# Fitting a nanobody to a rhodanese-like domain

An arginine on a helix of the target, a rhodanese-like domain-containing protein from Lacticaseibacillus, sits at the heart of this binding site. Its long side chain offers both a hydrocarbon stem to lean against and a positively charged tip. Around it lie more basic residues, a leucine and several aromatic rings.

Target sequence: MTRRYKQYGGEIDGAQFEETMRKAQVIDLRESRDFHKSHVMGARNVPYSQFKEKIVGLRKDLPIYMYDMTGAVSLRAARRFQKAGFTQIYWLKNGFDQWSGKTKSDRH

Starting nanobody sequence: QVQLQESGGGLVQAGGSLRLSCAASGTTVSKNGMGWYRQAPGKERELVAGILELGLTAYADSVKGRFTISRDNAKNTVYLQMNSLKPEDTAVYYCAVDPDDDDSDDPFKMYWGQGTQVTVSS

Co-folded model of the target and the binder:
Amino acid sequence: MTRRYKQYGGEIDGAQFEETMRKAQVIDLRESRDFHKSHVMGARNVPYSQFKEKIVGLRKDLPIYMYDMTGAVSLRAARRFQKAGFTQIYWLKNGFDQWSGKTKSDRH
Amino acid sequence: QVQLQESGGGLVQAGGSLRLSCAASGTTVSKNGMGWYRQAPGKERELVAGILELGLTAYADSVKGRFTISRDNAKNTVYLQMNSLKPEDTAVYYCAVDPDDDDSDDPFKMYWGQGTQVTVSS
Repeated sequence: MTRRYKQYGGEIDGAQFEETMRKAQVIDLRESRDFHKSHVMGARNVPYSQFKEKIVGLRKDLPIYMYDMTGAVSLRAARRFQKAGFTQIYWLKNGFDQWSGKTKSDRH
Repeated sequence: QVQLQESGGGLVQAGGSLRLSCAASGTTVSKNGMGWYRQAPGKERELVAGILELGLTAYADSVKGRFTISRDNAKNTVYLQMNSLKPEDTAVYYCAVDPDDDDSDDPFKMYWGQGTQVTVSS
């Protein structure tokens, strides 16, 4: 009998996140104020507080790469993505607080 | 309506082990997100370990390789096996349910047990 791990997701570190994120939907779970101050380059804002409304346009056939500020809500968000039918759900270890990759700001 | 009863805490020497149990009623542990959180004096409550309906788990970095979350669906119970305990693990440990409550739009809502004290002496 062969045991196989079906990969529905999991925590990934910043280096892996940055290296592989170009083929994923990068999701910022923070409130819009924090997003506009600074966010991962290429991220889309889906605040955890508005999760149900903001996920409608996301592609279920593409991986989700998500983060919050510290990782505190990531497992709960992963659960909500799974319940919505997403099957490839990854989140950034230690959140945006420890992100060292490229960022963008929507403020002047 | 949701009730969580933690047990298994106590005083243990560093390097020791404890197994916490969380008996649930008014909810089904296999149909919800379940977690263990802890709070040390003067610190914020933090996630220690979580387990989702389909078995996906996550752990705080500080406990990886030492703690294991599991569940027994027949007993409607969630466990936290804590090995190689350190004084830094001293805290009140709380069982929590991430509910599937459709009466609330608050995605931060959690149901909590009363907590069980774990004290690790050096």

All structures and binding effects described here are computed predictions, and none has been measured.

That arginine is target R79. The starting binder approaches it with two of its three variable loops: CDR2 supplies L52 and E53, and CDR3 supplies D98 and P99. Further along CDR3, binder P107 and F108 rest against target Y48 and S49. Each variant below is made from the best design so far, the current lead, and compared with it. Every swap is in the binder.

## 1. Positions 100 and 108

Swapping D to N at position 100 and F to L at position 108 gives a large predicted loss. In the starting CDR3, D100 forms a salt bridge with target K83, and F108 lies against target Y48 and S49. Asparagine lacks the charge and leucine lacks the ring, so either swap could be responsible. The variant cannot be placed reliably on the target, and the starting design remains the current lead.

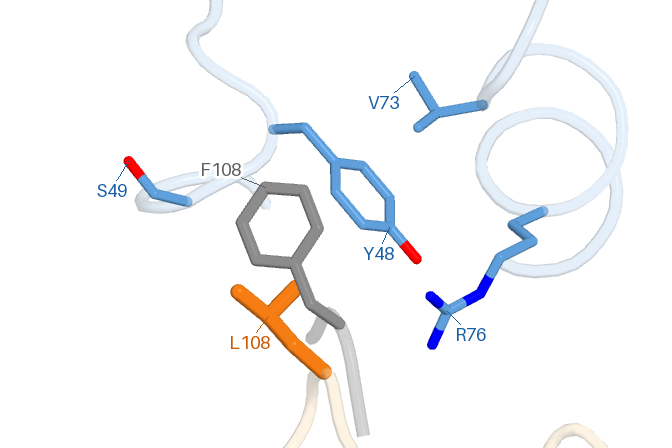
F to L at position 108 beside target Y48, S49 and R76, with the old side chain gray, the new one orange and target residues blue. Throughout, dashed lines are the polar contacts of just the one model drawn; the description keeps to bonds found in a majority of the models.

## 2. Position 52

Changing L to I at position 52, in CDR2, brings a predicted gain. Leucine touches target L75, A78 and R79, while isoleucine keeps L75 and R79 but leaves A78. Elsewhere, binder L56 reaches target G9 and binder D101 reaches target K52, although binder D98 stops packing against R79.

Isoleucine is just as large but branches closer to the backbone, which may seat the loop better on this nonpolar patch. The variant becomes the current lead.

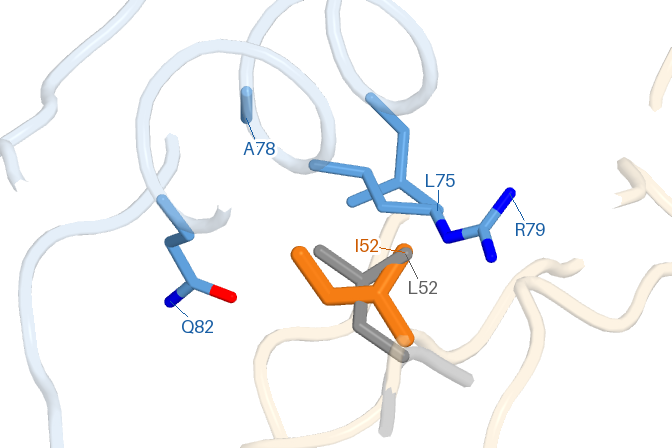
L to I at position 52, with target L75, A78, R79 and Q82.

## 3. Positions 98 and 108

With D to V at position 98 and F to D at position 108, the nanobody is much less likely to bind, by the model. Binder D98 forms salt bridges with target R76, R79 and R80, whereas valine retains only a backbone hydrogen bond to R79. Aspartate at 108 finds no lasting partner where the ring met target Y48 and S49.

Binder D101 picks up target Y48 and R76, apparently without making up the difference. Both CDR3 swaps remove contacts, so their costs cannot be separated, and neither is kept.

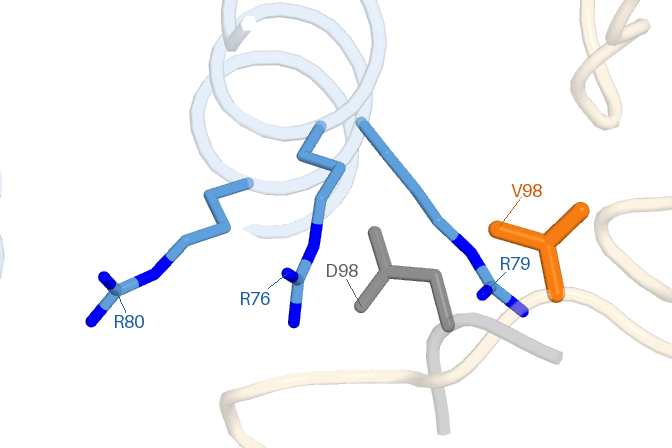
D to V at position 98, with target R76, R79 and R80.

## 4. Positions 57 and 107

The pair T to V at position 57 and P to I at position 107 yields a predicted gain. In CDR2, residue 57 only grazes the target before and after. In CDR3, isoleucine preserves proline's backbone hydrogen bonds to target Y48 and R76, stays against Y48, and trades contact with target S49 for R80. Binder D98 also regains its packing against target R79.

A branched hydrocarbon plausibly suits the space between a tyrosine ring and an arginine stem, but neither swap is tested alone. Both enter the current lead.

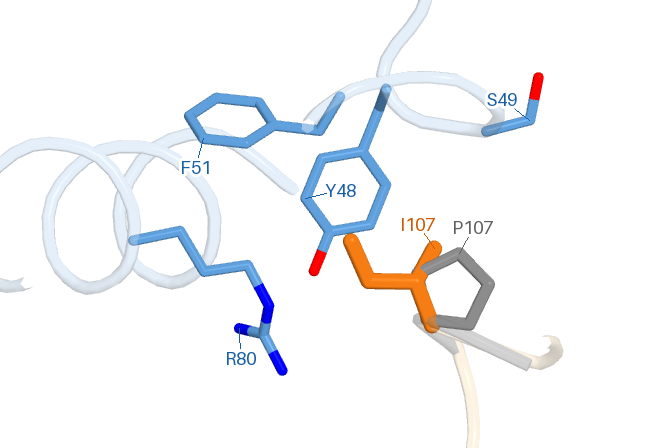
P to I at position 107, with target Y48, S49, F51 and R80.

## 5. Position 54

A swap of L to S at position 54 makes the design more likely to bind, by the model. This CDR2 leucine leans on target Q82, and serine forms a hydrogen bond with it instead. A small hydroxyl group is probably a better partner for glutamine's polar amide than a bulky hydrocarbon is. Binder L56 loses a contact with target Q7 along the way. S54 is carried forward with I52, V57 and I107.

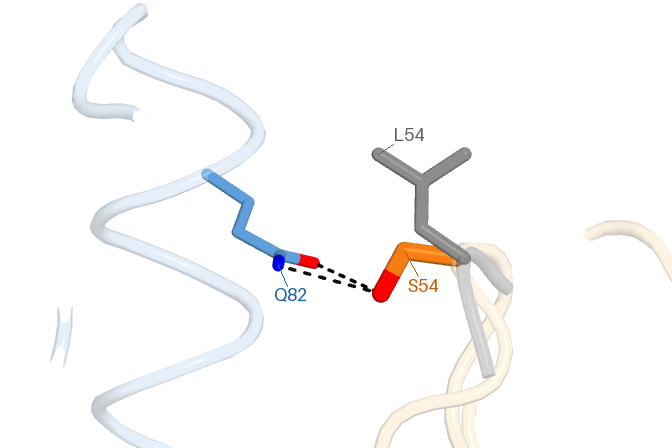
L to S at position 54, next to target Q82.

## 6. Positions 51 and 107

Combining I to M at position 51 with I to Q at position 107 produces a predicted loss. Either residue at 51, in CDR2, merely brushes target L75. In the current lead, I107 nestles against target Y48, F51 and R80. Glutamine gives up that packing and hydrogen-bonds to the backbone of target Y48 and S49, while binder K109 loses its backbone hydrogen bond to target R76.

The new polar contacts may not repay the lost nonpolar ones, though M51 could also contribute. Both swaps are dropped.

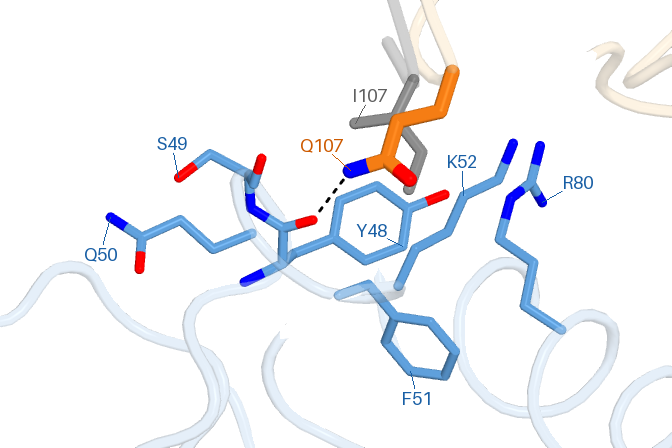
I to Q at position 107, with target residues including Y48, S49, F51 and R80.

## 7. Positions 54 and 107

S to G at position 54, together with I to S at position 107, leads to a large predicted loss. Glycine has no hydroxyl to offer target Q82. Serine at 107 loses the packing against target Y48, F51 and R80 and only skims R76, and binder D100 loses a salt bridge to target R79. Shortening both side chains seems to loosen CDR2 and CDR3 at once, so the current lead stands.

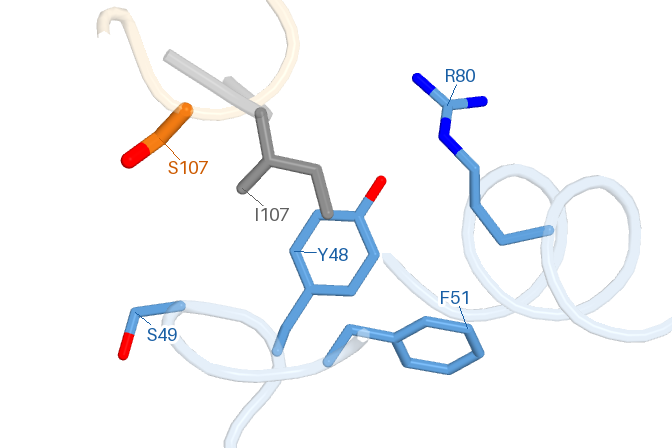
I to S at position 107, with target Y48, S49, F51 and R80.

## 8. Positions 56 and 108

The variant with L to S at position 56 and F to Y at position 108 is far less likely to bind, by the model. In CDR2, serine loses leucine's contact with target G9. In CDR3, tyrosine still meets target Y48 but loses S49 and the backbone hydrogen bond to target R76. Each swap puts a hydroxyl where the side chain was nonpolar, and either may disturb the fit. Neither is retained.

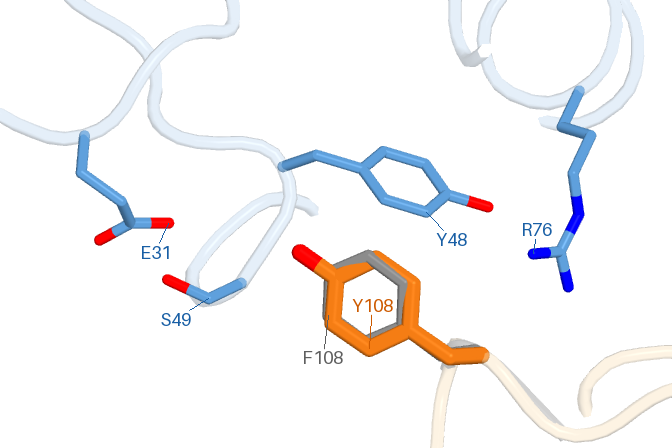
F to Y at position 108, with target E31, Y48, S49 and R76.

## 9. Position 104

Swapping S to D at position 104 leaves predicted binding essentially unchanged. Neither side chain at this CDR3 position makes a persistent contact with the target. Extra negative charge seems to offer little without a partner in reach, even at so basic a site. The current lead keeps S104.

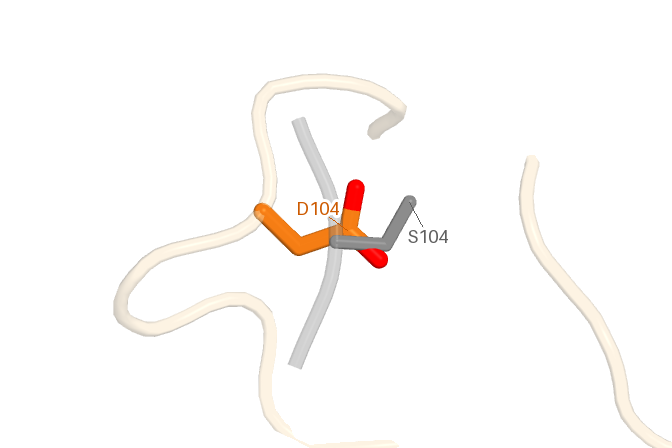
S to D at position 104, with no target residue near enough to be drawn.

## 10. Position 108

On its own, F to M at position 108 causes a predicted loss. Methionine maintains contact with target Y48 and the backbone hydrogen bond to target R76, but lets go of S49. Neighboring binder I107 also loses its backbone hydrogen bond to Y48. Being nonpolar is apparently not enough here, and the flat, rigid ring may help position this stretch of CDR3. F108 stays.

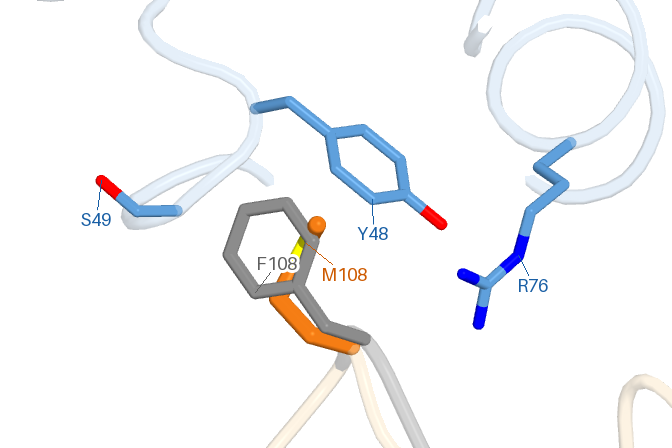
F to M at position 108, with target Y48, S49 and R76.

## 11. Position 33

After a swap of G to Y at position 33, in CDR1, the nanobody is less likely to bind, by the model. Glycine hardly reaches target R79, while tyrosine presses against target L75 and R76. However, binder D98 loses its packing against R76 and its salt bridge to R79, and binder D101 loses its salt bridge to target R80. The ring appears to make its contacts at the expense of more valuable ones, and it is not kept.

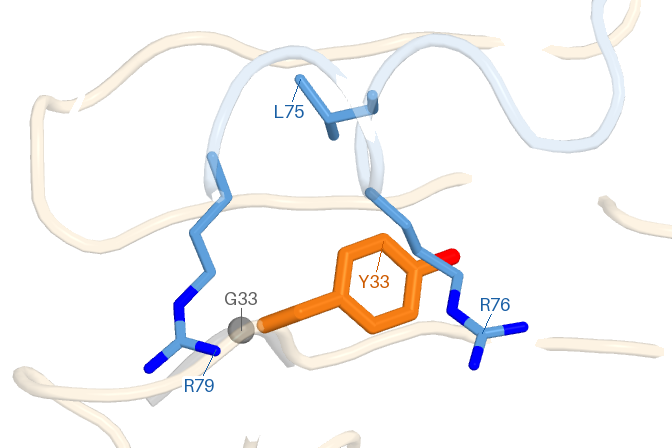
G to Y at position 33, with target L75, R76 and R79.

## 12. Position 98

The single swap D to T at position 98 brings a large predicted loss. Aspartate places a negative charge among target R76, R79 and R80, and threonine, though polar, is neutral. The model finds no dependable arrangement for this complex, so its contacts are unknown. The likeliest reading is that the arginine cluster needs a countercharge here. The current lead retains D98.

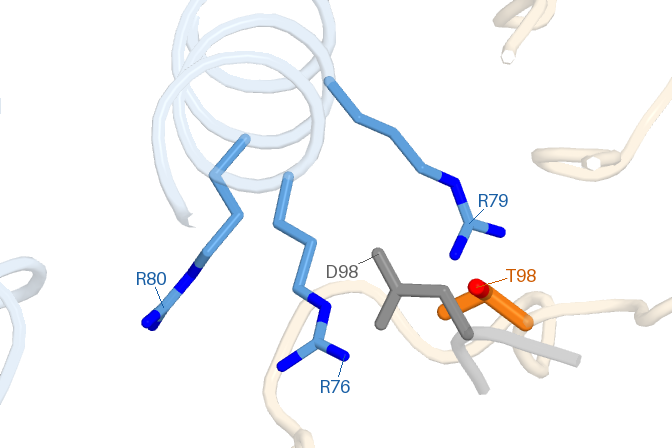
D to T at position 98, with target R76, R79 and R80.

## 13. Position 56

With L to F at position 56, the design is about as likely to bind as before, by the model. Phenylalanine keeps leucine's contact with target G9 and extends to target Q7, Q82 and W91. This part of CDR2 evidently has room for a ring, but the contacts do not explain why the broader packing earns nothing. L56 remains.

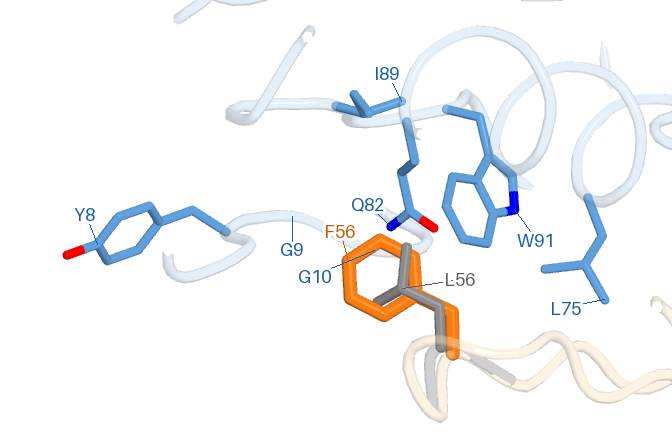
L to F at position 56, with target residues including G9, L75, Q82 and W91.

## 14. Positions 33 and 50

Pairing G to Y at position 33 with G to A at position 50 results in a large predicted loss. The nanobody docks differently, with Y33 against target Y48, V73 and R76. In CDR2, glycine's faint contact with target L75 disappears with alanine. Since Y33 alone costs less, the added methyl group probably worsens the fit, at least alongside tyrosine. The current lead is unchanged.

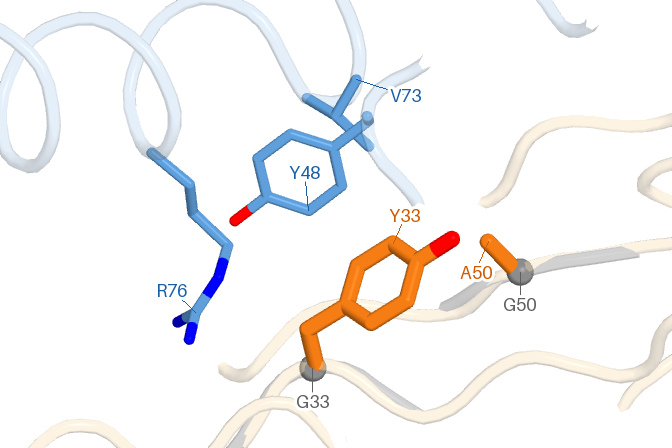
G to Y at position 33 and G to A at position 50, with the old binder laid onto the new pose near target Y48, V73 and R76.

## 15. Position 56

Changing L to A at position 56 makes the nanobody much less likely to bind, by the model. Alanine loses target G9 and only grazes target L75 and W91. The binder shifts, and its S54 no longer hydrogen-bonds to target Q82. Given that phenylalanine is tolerated, this suggests that position 56 needs nonpolar bulk to brace CDR2. Leucine is kept.

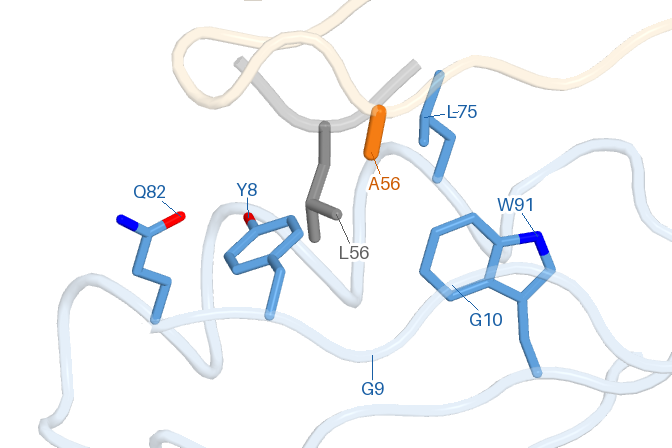
L to A at position 56, with target residues including G9, L75, Q82 and W91.

## 16. Position 33

For G to S at position 33, the outcome is a large predicted loss. Serine settles against target R79, which loses its backbone hydrogen bond with binder P99 and its salt bridge with binder D100. D100 turns to target R80, replacing binder D101 as a partner.

Serine fares worse than the much larger tyrosine, so size alone is no explanation. Both seem to upset the way CDR3 engages the arginines, and G33 stays.

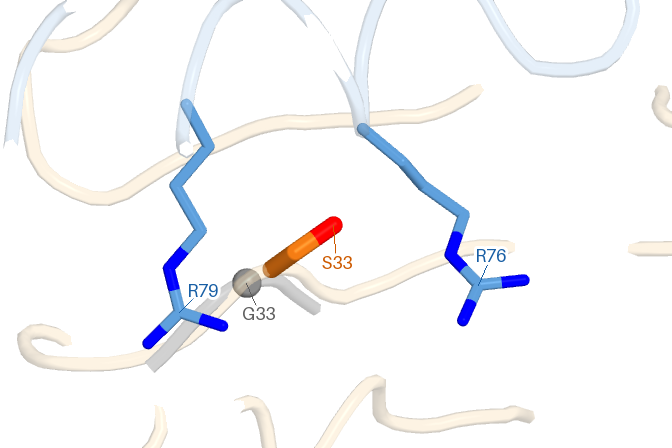
G to S at position 33, with target R76 and R79.

## 17. Positions 33 and 50

Introducing G to P at position 33 and G to V at position 50 gives a large predicted loss. The glycines lie just within reach of target R79 and L75, respectively, and the variant has no trustworthy placement to compare. Proline restricts the backbone and valine adds branched bulk, so either could distort the binding surface. Neither swap is adopted.

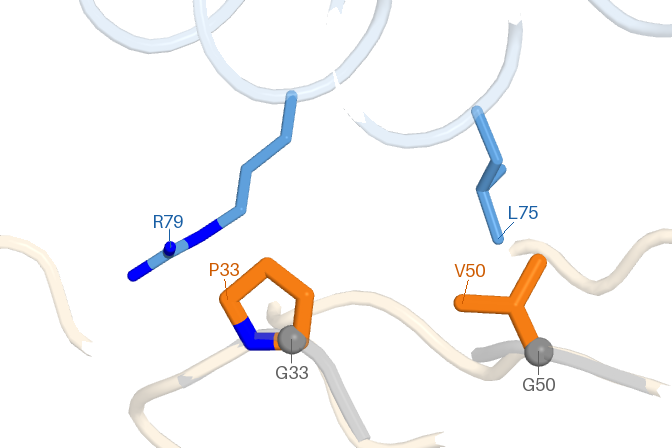
G to P at position 33 and G to V at position 50, with the variant laid onto the earlier design's pose near target L75 and R79.

## What this target wants from a binder

The best design overall is variant 5, which carries L to I at position 52, L to S at position 54, T to V at position 57 and P to I at position 107. It shows a large predicted gain over the start, and its interface is modelled with confidence.

Final nanobody sequence: QVQLQESGGGLVQAGGSLRLSCAASGTTVSKNGMGWYRQAPGKERELVAGIIESGLVAYADSVKGRFTISRDNAKNTVYLQMNSLKPEDTAVYYCAVDPDDDDSDDIFKMYWGQGTQVTVSS

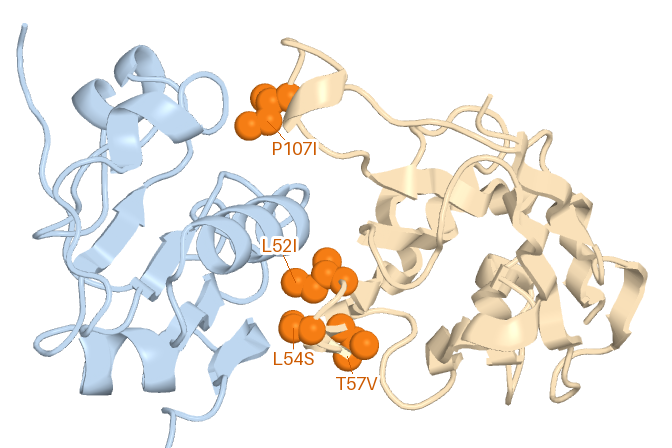
The whole final complex, with the target pale blue, the binder pale orange and the side chains that differ from the start as orange spheres.

The predictions favor well-placed negative charge against the target's basic helix. Binder D98 is central, pairing with target R76, R79 and R80, with support from binder E53, D100 and D101. Beside this network, they favor nonpolar packing around target Y48, with a branched isoleucine at binder position 107 and phenylalanine at 108. The evidence for 107 comes only from paired swaps.

In CDR2, the model prefers isoleucine at 52 against target L75 and R79, a small hydrogen-bonding side chain at 54 for target Q82, and a sizeable nonpolar residue, leucine or phenylalanine, at 56 near target G9.

The predictions argue against neutralizing binder D98, shrinking L56 or replacing F108. They also favor leaving glycine at binder position 33 and, less certainly, at 50. Above all, they discourage new contacts that disturb the binder's existing pairings with the target's arginines.